# Substitutions in a minibinder directed at Shewanella NapF

A phenylalanine lodged between two cysteines in a surface loop marked the site studied here, on the ferredoxin-type protein NapF from an unclassified Shewanella. The target sequence may represent one domain of the protein. All structures and binding outcomes below were predicted by computation, and none was measured.

Target sequence: MAIDAQKRRLFRRQPSSSIRPPYSRTDADFTDLCNRCQLCIPTCDTGILIAGDGGFVEVDFTKGECTFCGKCQQVCEAPVFNPEQAKPWSHLAVVAHHCLAFEGVMCQTCRDNCDVTAIRFDLHAKPAPTPHINPDLCNGCGACVASCPVQAITMKVPTSTD

Starting binder, 72 residues: SPKEELLNELKRIVKEYKGTDEYNEKLKELAVKVIRKLGSLKAIMAFLEAARDQLGGKVMANIHMKVYRARQ

Co-folded model of the target and the binder:
Amino acid sequence: MAIDAQKRRLFRRQPSSSIRPPYSRTDADFTDLCNRCQLCIPTCDTGILIAGDGGFVEVDFTKGECTFCGKCQQVCEAPVFNPEQAKPWSHLAVVAHHCLAFEGVMCQTCRDNCDVTAIRFDLHAKPAPTPHINPDLCNGCGACVASCPVQAITMKVPTSTD
Amino acid sequence: SPKEELLNELKRIVKEYKGTDEYNEKLKELAVKVIRKLGSLKAIMAFLEAARDQLGGKVMANIHMKVYRARQ
């Protein structure tokens, strides 16, 4: 019975899947620390910060990329950031199967927009070369998400971290 | 100063290698130098902030990830 998995999700406690600004602490619940002042939202020059559920800020990579400018951190008076942590986020870019390459179209737009060359194409793939994202190189900036012509790339956390 | 020399090397790496297959290896090599020449976390963080101010936040984030791995 698929009694509406969405409805069940609304009524039970679930870990948030929301992506928070870069270098948000991973050792505490963001909603326990953020005071919802939303000062970070208008300061984001690429316009990717939005008001999410409960008034807590989220990143929407469909609107653009993060440039790691640090302005959201600078304006924030709450203890939500740790700039010393190794990665800005724990999420990685993930390619869905509706990517044009899987339908035989030569497309390398995601690679062309990746400054760290984290995206490589398997030249032996059929019907066309397909992208593979190196999780050790991806910084999570979202340039590939915003530039994909068919919106086949999303940011997802591959595993839980402590 | 060692910080300024490291920043100049980072600028050269970005200019010559960004977007190439060699870029990440060059950043990794620089990250080792950053640790050895600066030593302390405080000095390393000051270098990273200067990299952001001079070269942009993406460059800063990328070298930061390499420095973290080199410290392991």

The site consisted mostly of loops. Besides Phe68, the target presented the acidic residues Glu65, Asp115 and Asp136, and a stretch from Pro83 to Lys87. The binder met it chiefly through helix 4, with help from helices 2 and 3. In each round, a script made substitutions in the running best binder.

## Round 1: Leu41→Lys + Tyr68→Trp

Binder Leu41, in helix 3, grazed target Glu84, while binder Tyr68, in helix 4, rested on target Ala86. The variant was predicted to bind more avidly than the starting design and became the running best. Lys41 formed a salt bridge with Glu84, and Trp68 spanned Glu84 and Ala86. Either charge pairing or the broader ring could have helped, as neither substitution was made alone.

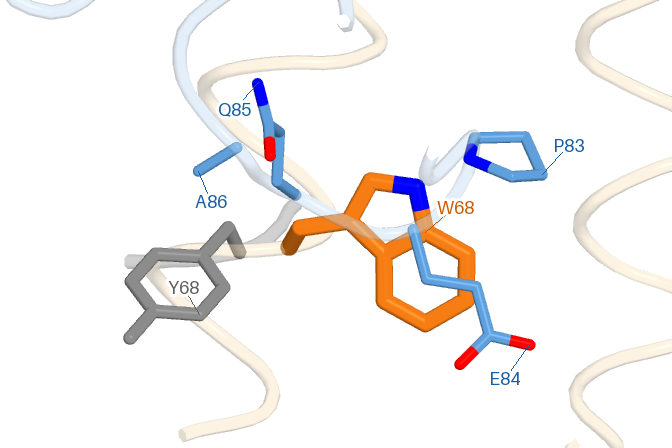
Tyr68→Trp beside target Pro83 to Ala86, with the old side chain gray, the new one orange and target residues blue. The close-ups each come from a single predicted structure, whose polar contacts are dashed; only those that persist from model to model count as bonds in the text.

## Round 2: Lys58→Tyr + Met65→Gln

In helix 4, binder Lys58 formed salt bridges with target Glu65 and Asp115 and touched Thr67 and Cys141. Binder Met65 lay against target Ala86, Lys87 and Leu137. Carrying both substitutions, the binder was expected to bind far worse than the running best. It could not be placed reliably on the target. Lost charge pairing was a plausible cause, although this round could not separate the substitutions.

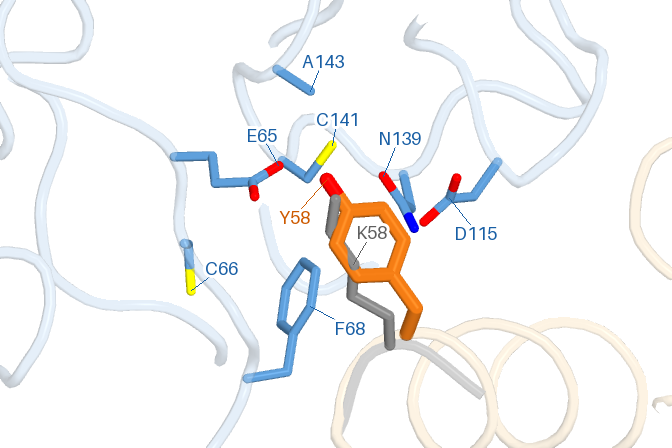
Lys58→Tyr laid onto the earlier pose, near target Glu65, Phe68 and Asp115.

## Round 3: Gly39→Asp + Lys58→Tyr

Binder Gly39, in a loop, had no lasting target contact, whereas Lys58 bridged target Glu65 and Asp115. With these substitutions made, predicted binding was much weaker. Again no dependable arrangement of the complex emerged. Suspicion fell on the shared Tyr58, leaving the effect of Asp39 unknown.

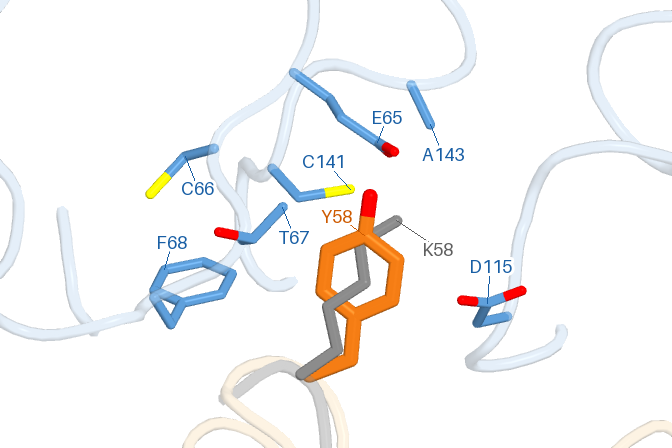
Lys58→Tyr superposed on the earlier pose, with target Glu65, Thr67 and Asp115.

## Round 4: Lys58→Tyr

Here the binder lysine linking target Glu65 and Asp115 was replaced alone. Modelling returned severely impaired binding. The binder again lacked a credible placement, so Tyr58 was sufficient to account for the two preceding results. A rigid, neutral ring presumably could not stand in for a flexible cation between carboxylates.

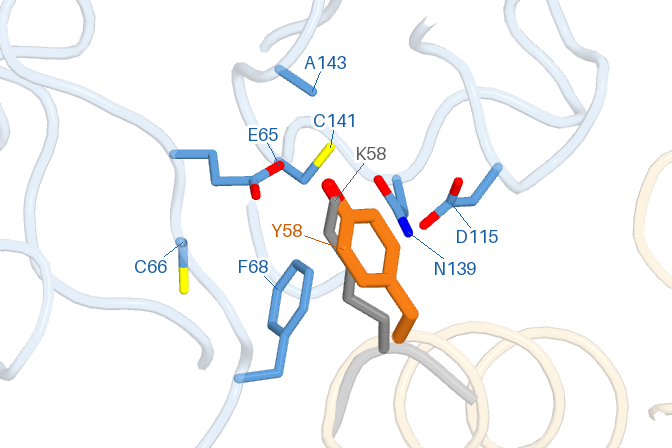
Lys58→Tyr set onto the earlier pose, among target Glu65, Asp115 and Cys141.

## Round 5: Arg69→Lys

Binder Arg69, late in helix 4, touched target Asp136 and hydrogen-bonded to its backbone, close to the like charge of target Lys87. The variant was predicted to bind about as avidly as the running best, which was retained. Lys69 kept both the hydrogen bond and the nearby like charge, suggesting that the guanidinium group offered nothing special.

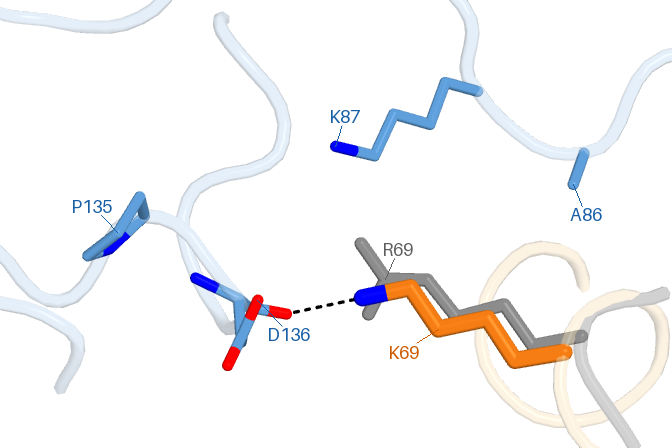
Arg69→Lys next to target Lys87 and Asp136.

## Round 6: Ala61→Leu

Binder Ala61, in helix 4, sat against target Phe68. Carrying leucine, the binder was computed to bind worse than the running best. Leu61 additionally reached target Pro88 and Asn139, but binder Arg52 lost target Cys69, and binder His64 lost target Tyr23 and its hydrogen bond to the Pro83 backbone. The extra bulk probably pushed neighbouring side chains away from their partners.

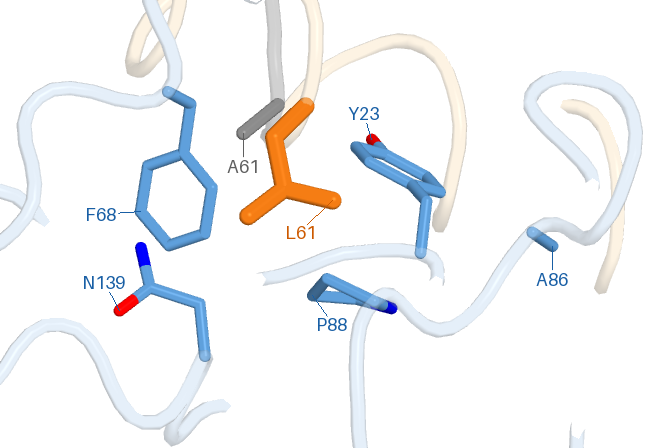
Ala61→Leu with target Phe68, Pro88 and Asn139.

## Round 7: Met65→Gln

Binder Met65 contacted target Ala86, Lys87 and Leu137. With glutamine in its place, the binder was expected to bind better, and this variant became the running best. Gln65 stayed against Ala86 and Lys87 and exchanged the Leu137 contact for a hydrogen bond to the target Asp136 backbone. An amide apparently suited this partly polar surface, a benefit masked by Tyr58 in round 2.

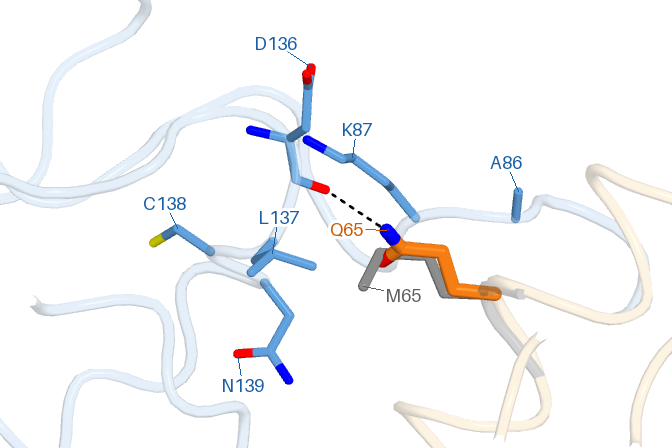
Met65→Gln beside target Ala86, Lys87 and Asp136.

## Round 8: Gln54→Glu

Binder Gln54, in helix 3, made no persistent contact with the target. The calculation indicated impaired binding. Glu54 also stayed clear of the target, and binder Arg52 even gained a hydrogen bond to the target Phe68 backbone. The contacts did not explain the decline, though added negative charge near an acidic site may have contributed.

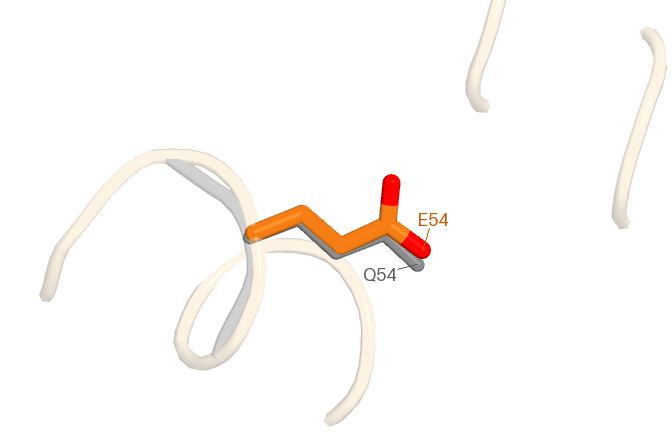
Gln54→Glu, with no target residue close enough to be drawn.

## Round 9: Lys18→Thr

From a loop, binder Lys18 lay against target Asp115 and formed a salt bridge with it. The variant was predicted to bind far less avidly than the running best. Thr18 only brushed Asp115, and probably lacked both the reach and the charge to engage it.

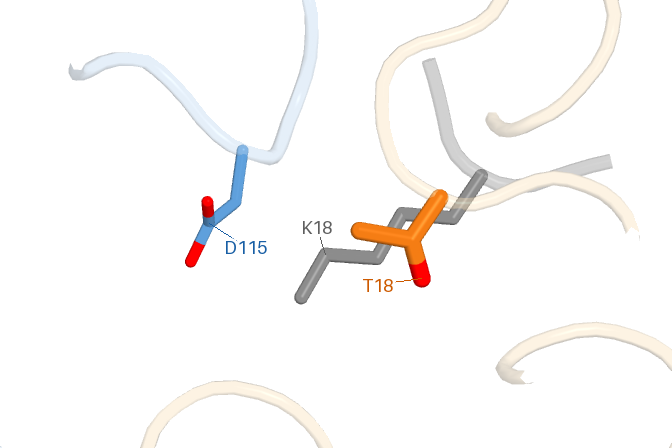
Lys18→Thr opposite target Asp115.

## Round 10: Trp68→Ile

Binder Trp68 covered target Glu84 and Ala86. Carrying isoleucine, the binder was modelled to bind much like the running best, and tryptophan was kept. Ile68 touched the same residues, implying that a smaller nonpolar side chain could serve here without an aromatic ring.

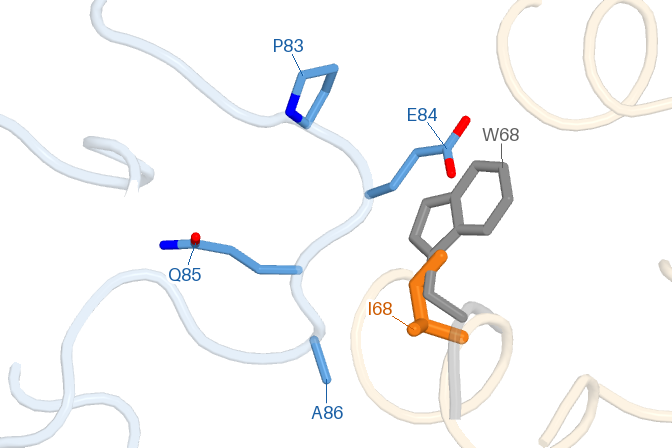
Trp68→Ile over target Glu84 and Ala86.

## Round 11: Met60→Phe

Binder Met60, in helix 4, made only glancing contact with target Phe68. Once phenylalanine was introduced, predicted binding improved, and the substitution was carried forward. Phe60 settled against target Tyr23, and binder Arg52 gained a hydrogen bond to the target Phe68 backbone. The pairing of aromatic rings likely added a useful nonpolar contact.

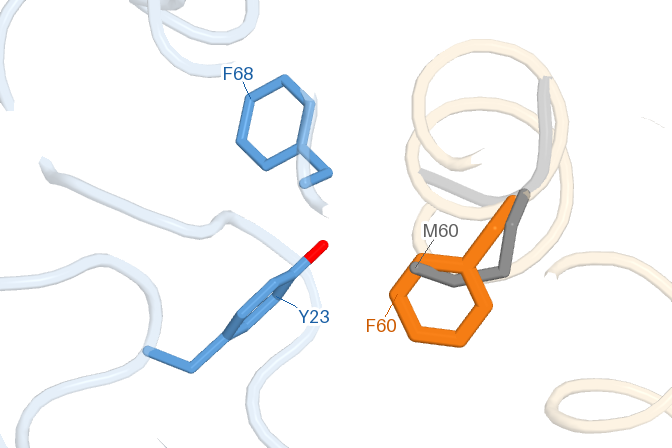
Met60→Phe with target Tyr23 and Phe68.

## Round 12: Lys58→Ser + Asn62→Asp

Binder Lys58 now formed a salt bridge with target Glu65 and lay against Phe68, Asp115 and Cys141. A turn further along, binder Asn62 touched target Val116. Modelling gave greatly impaired binding. No trustworthy complex was obtained. Removing a cation and adding an anion near Asp115 could both have been unfavorable, but their shares were unresolved.

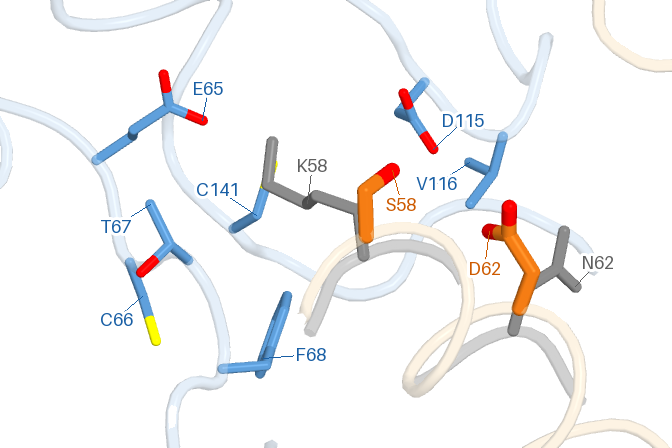
Lys58→Ser + Asn62→Asp laid onto the earlier pose, near target Glu65, Asp115 and Val116.

## Round 13: Arg52→Val

Binder Arg52, in helix 3, hydrogen-bonded to the target Phe68 backbone and rested on target Cys69. The variant was expected to bind much less avidly than the running best. Val52 scarcely reached either residue. A short side chain with no hydrogen-bond donor apparently could not hold this loop, and a new salt bridge from binder Lys58 to target Asp115 did not compensate.

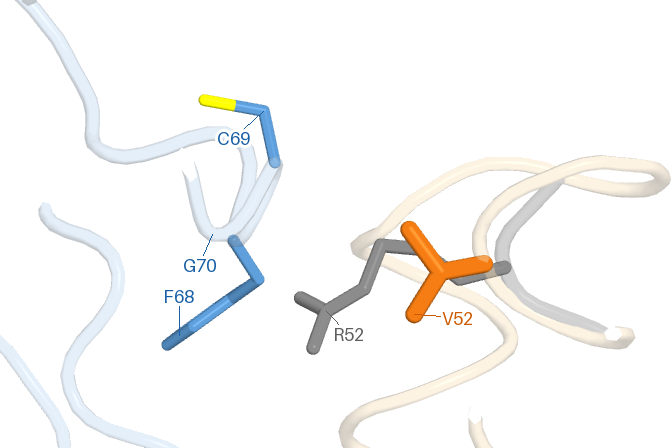
Arg52→Val facing target Phe68, Cys69 and Gly70.

## Round 14: Lys18→Ser + Lys58→Glu

Binder Lys18 and Lys58 formed salt bridges with target Asp115 and Glu65, respectively. Carrying both substitutions, the binder was computed to bind far worse. Its position on the target was left uncertain. The pair removed both cations and directed a carboxylate toward the acidic patch, so repulsion was a likely factor, although neither substitution was isolated.

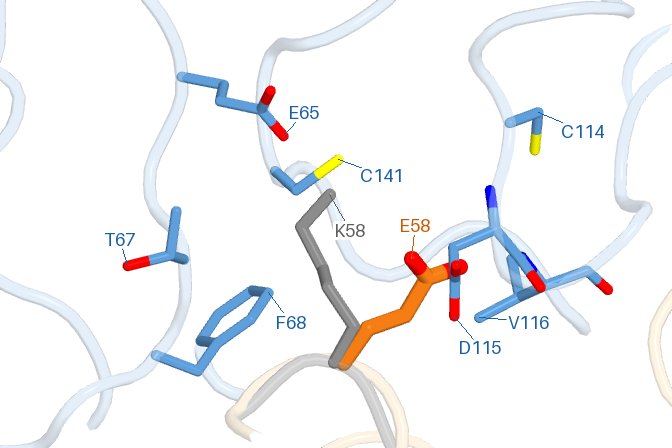
Lys58→Glu superposed on the earlier pose, near target Glu65 and Asp115.

## Round 15: Phe60→Ile

Binder Phe60 leaned on target Tyr23. With isoleucine there, predicted binding fell sharply. Ile60 found no stable target partner, and binder Arg52 and Arg69 lost their hydrogen bonds to the target backbone. Since methionine had also missed Tyr23, the ring's shape and reach seemed to matter more than hydrophobicity alone.

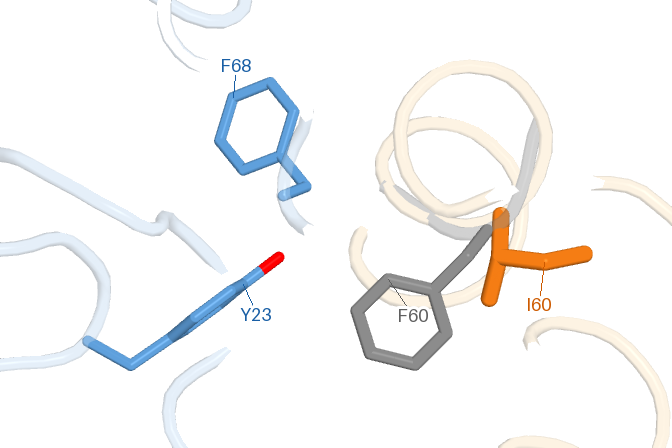
Phe60→Ile with target Tyr23 and Phe68.

## Round 16: His64→Gln + Arg69→Lys

Binder His64, in helix 4, touched target Tyr23 and Ala86 and hydrogen-bonded to the backbone at Pro83 and Gln85. Binder Arg69 bonded to the target Asp136 backbone. The calculation showed essentially unaltered binding, and the running best stood. Gln64 kept the hydrogen bonds and the Tyr23 contact, suggesting that an amide could replace the imidazole. Lys69 lost its bond without evident cost.

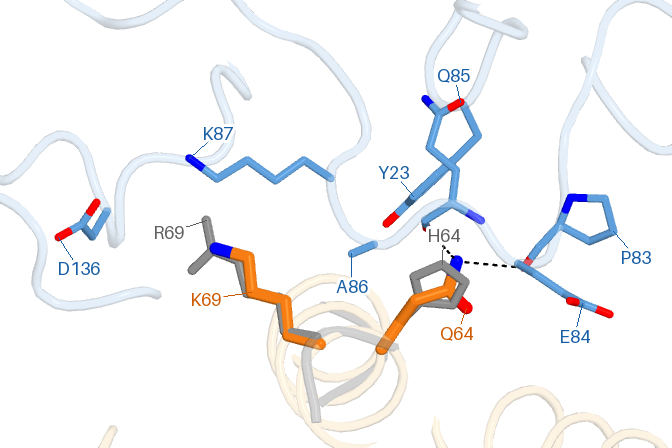
His64→Gln + Arg69→Lys with target Tyr23, Pro83, Gln85 and Asp136.

## Round 17: Arg52→Tyr + Ala61→Phe

Binder Arg52 engaged target Phe68 and Cys69, and binder Ala61 also abutted Phe68. The variant was predicted to bind far less avidly than the running best. No convincing binding geometry was found. The added rings may have crowded the Phe68 loop, consistent with the Leu61 result, but the loss of arginine could also have been responsible.

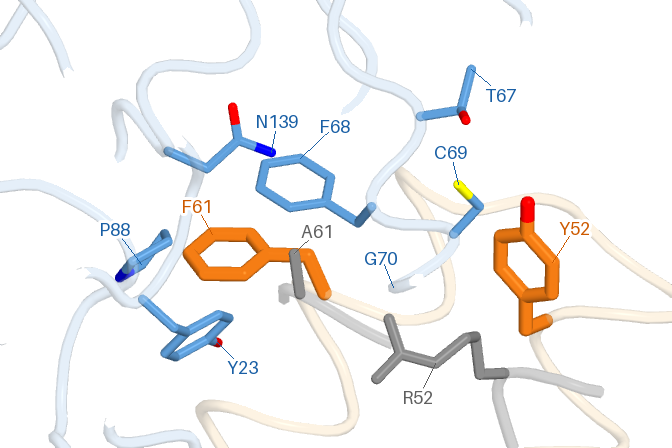
Arg52→Tyr + Ala61→Phe set onto the earlier pose, around target Phe68 and Cys69.

## Round 18: Gln65→Leu

Binder Gln65 touched target Ala86 and Lys87 and hydrogen-bonded to the Asp136 backbone. Carrying leucine, the binder was expected to bind worse. Leu65 preserved the packing but could not form the hydrogen bond. Both nonpolar residues examined here thus trailed glutamine, pointing to that bond as its advantage.

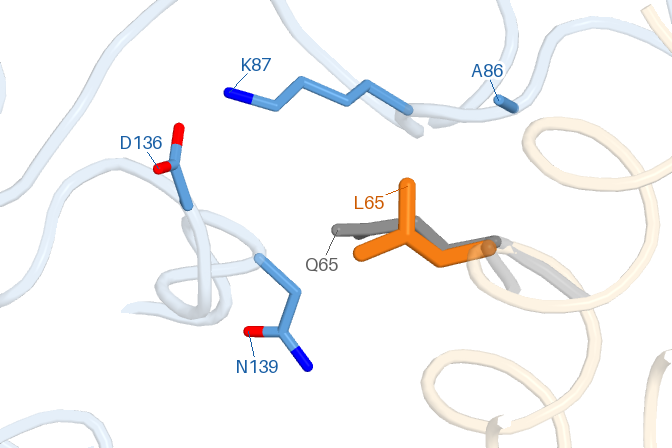
Gln65→Leu beside target Ala86, Lys87 and Asp136.

## Round 19: Lys58→Asn

Binder Lys58 paired with target Glu65 while contacting Phe68, Asp115 and Cys141. With asparagine substituted, modelled binding was weaker, though the complex still formed. Asn58 retained only the Asp115 contact. Like the other replacements tried here, it lacked the long, positively charged side chain that this pocket appeared to prefer.

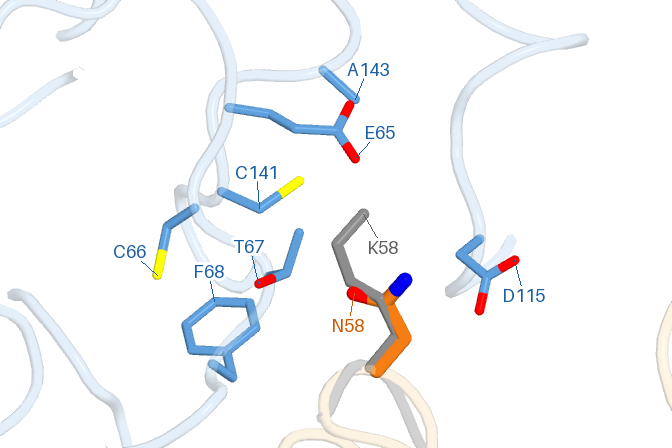
Lys58→Asn among target Glu65, Phe68, Asp115 and Cys141.

## The final design and what the target favors

The best design overall came from round 11 and carried Leu41→Lys + Met60→Phe + Met65→Gln + Tyr68→Trp. It was predicted to bind far better than the starting design, with a confidently modelled interface.

Final binder: SPKEELLNELKRIVKEYKGTDEYNEKLKELAVKVIRKLGSKKAIMAFLEAARDQLGGKVFANIHQKVWRARQ

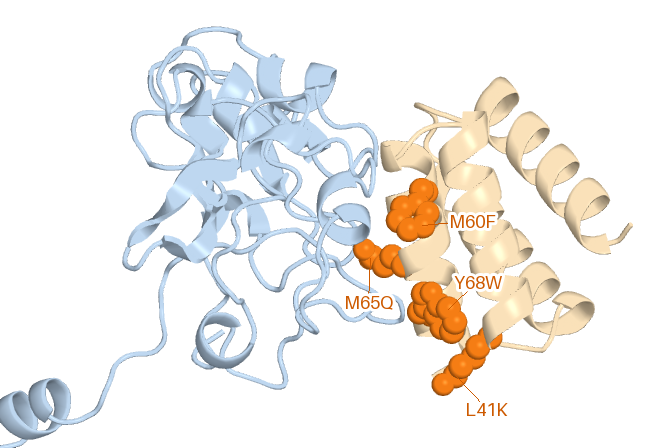
The final complex, with the target pale blue, the binder pale orange and side chains that differ from the start as orange spheres.

The predictions favored long, positively charged side chains facing the target's acidic patch: binder Lys58 at Glu65 and Lys18 at Asp115. Binder Lys41 likewise paired with target Glu84, although its contribution was never isolated. Around target Phe68, they favored binder Arg52 reaching the loop backbone, a small residue at binder position 61, and an aromatic ring at position 60 against target Tyr23.

Polar side chains suited the exposed target backbone, with glutamine at binder position 65 for Asp136, and histidine or glutamine at 64 for Pro83 and Gln85. Binder position 68 accepted tryptophan or isoleucine, and 69 accepted arginine or lysine. Binder Asn24 hydrogen-bonded to target Val116 and Thr117 but was never varied.

The predictions argued against removing the positive side chains at binder positions 18, 52 or 58, enlarging position 61, placing aliphatic residues at 60 or 65, and introducing glutamate at 54.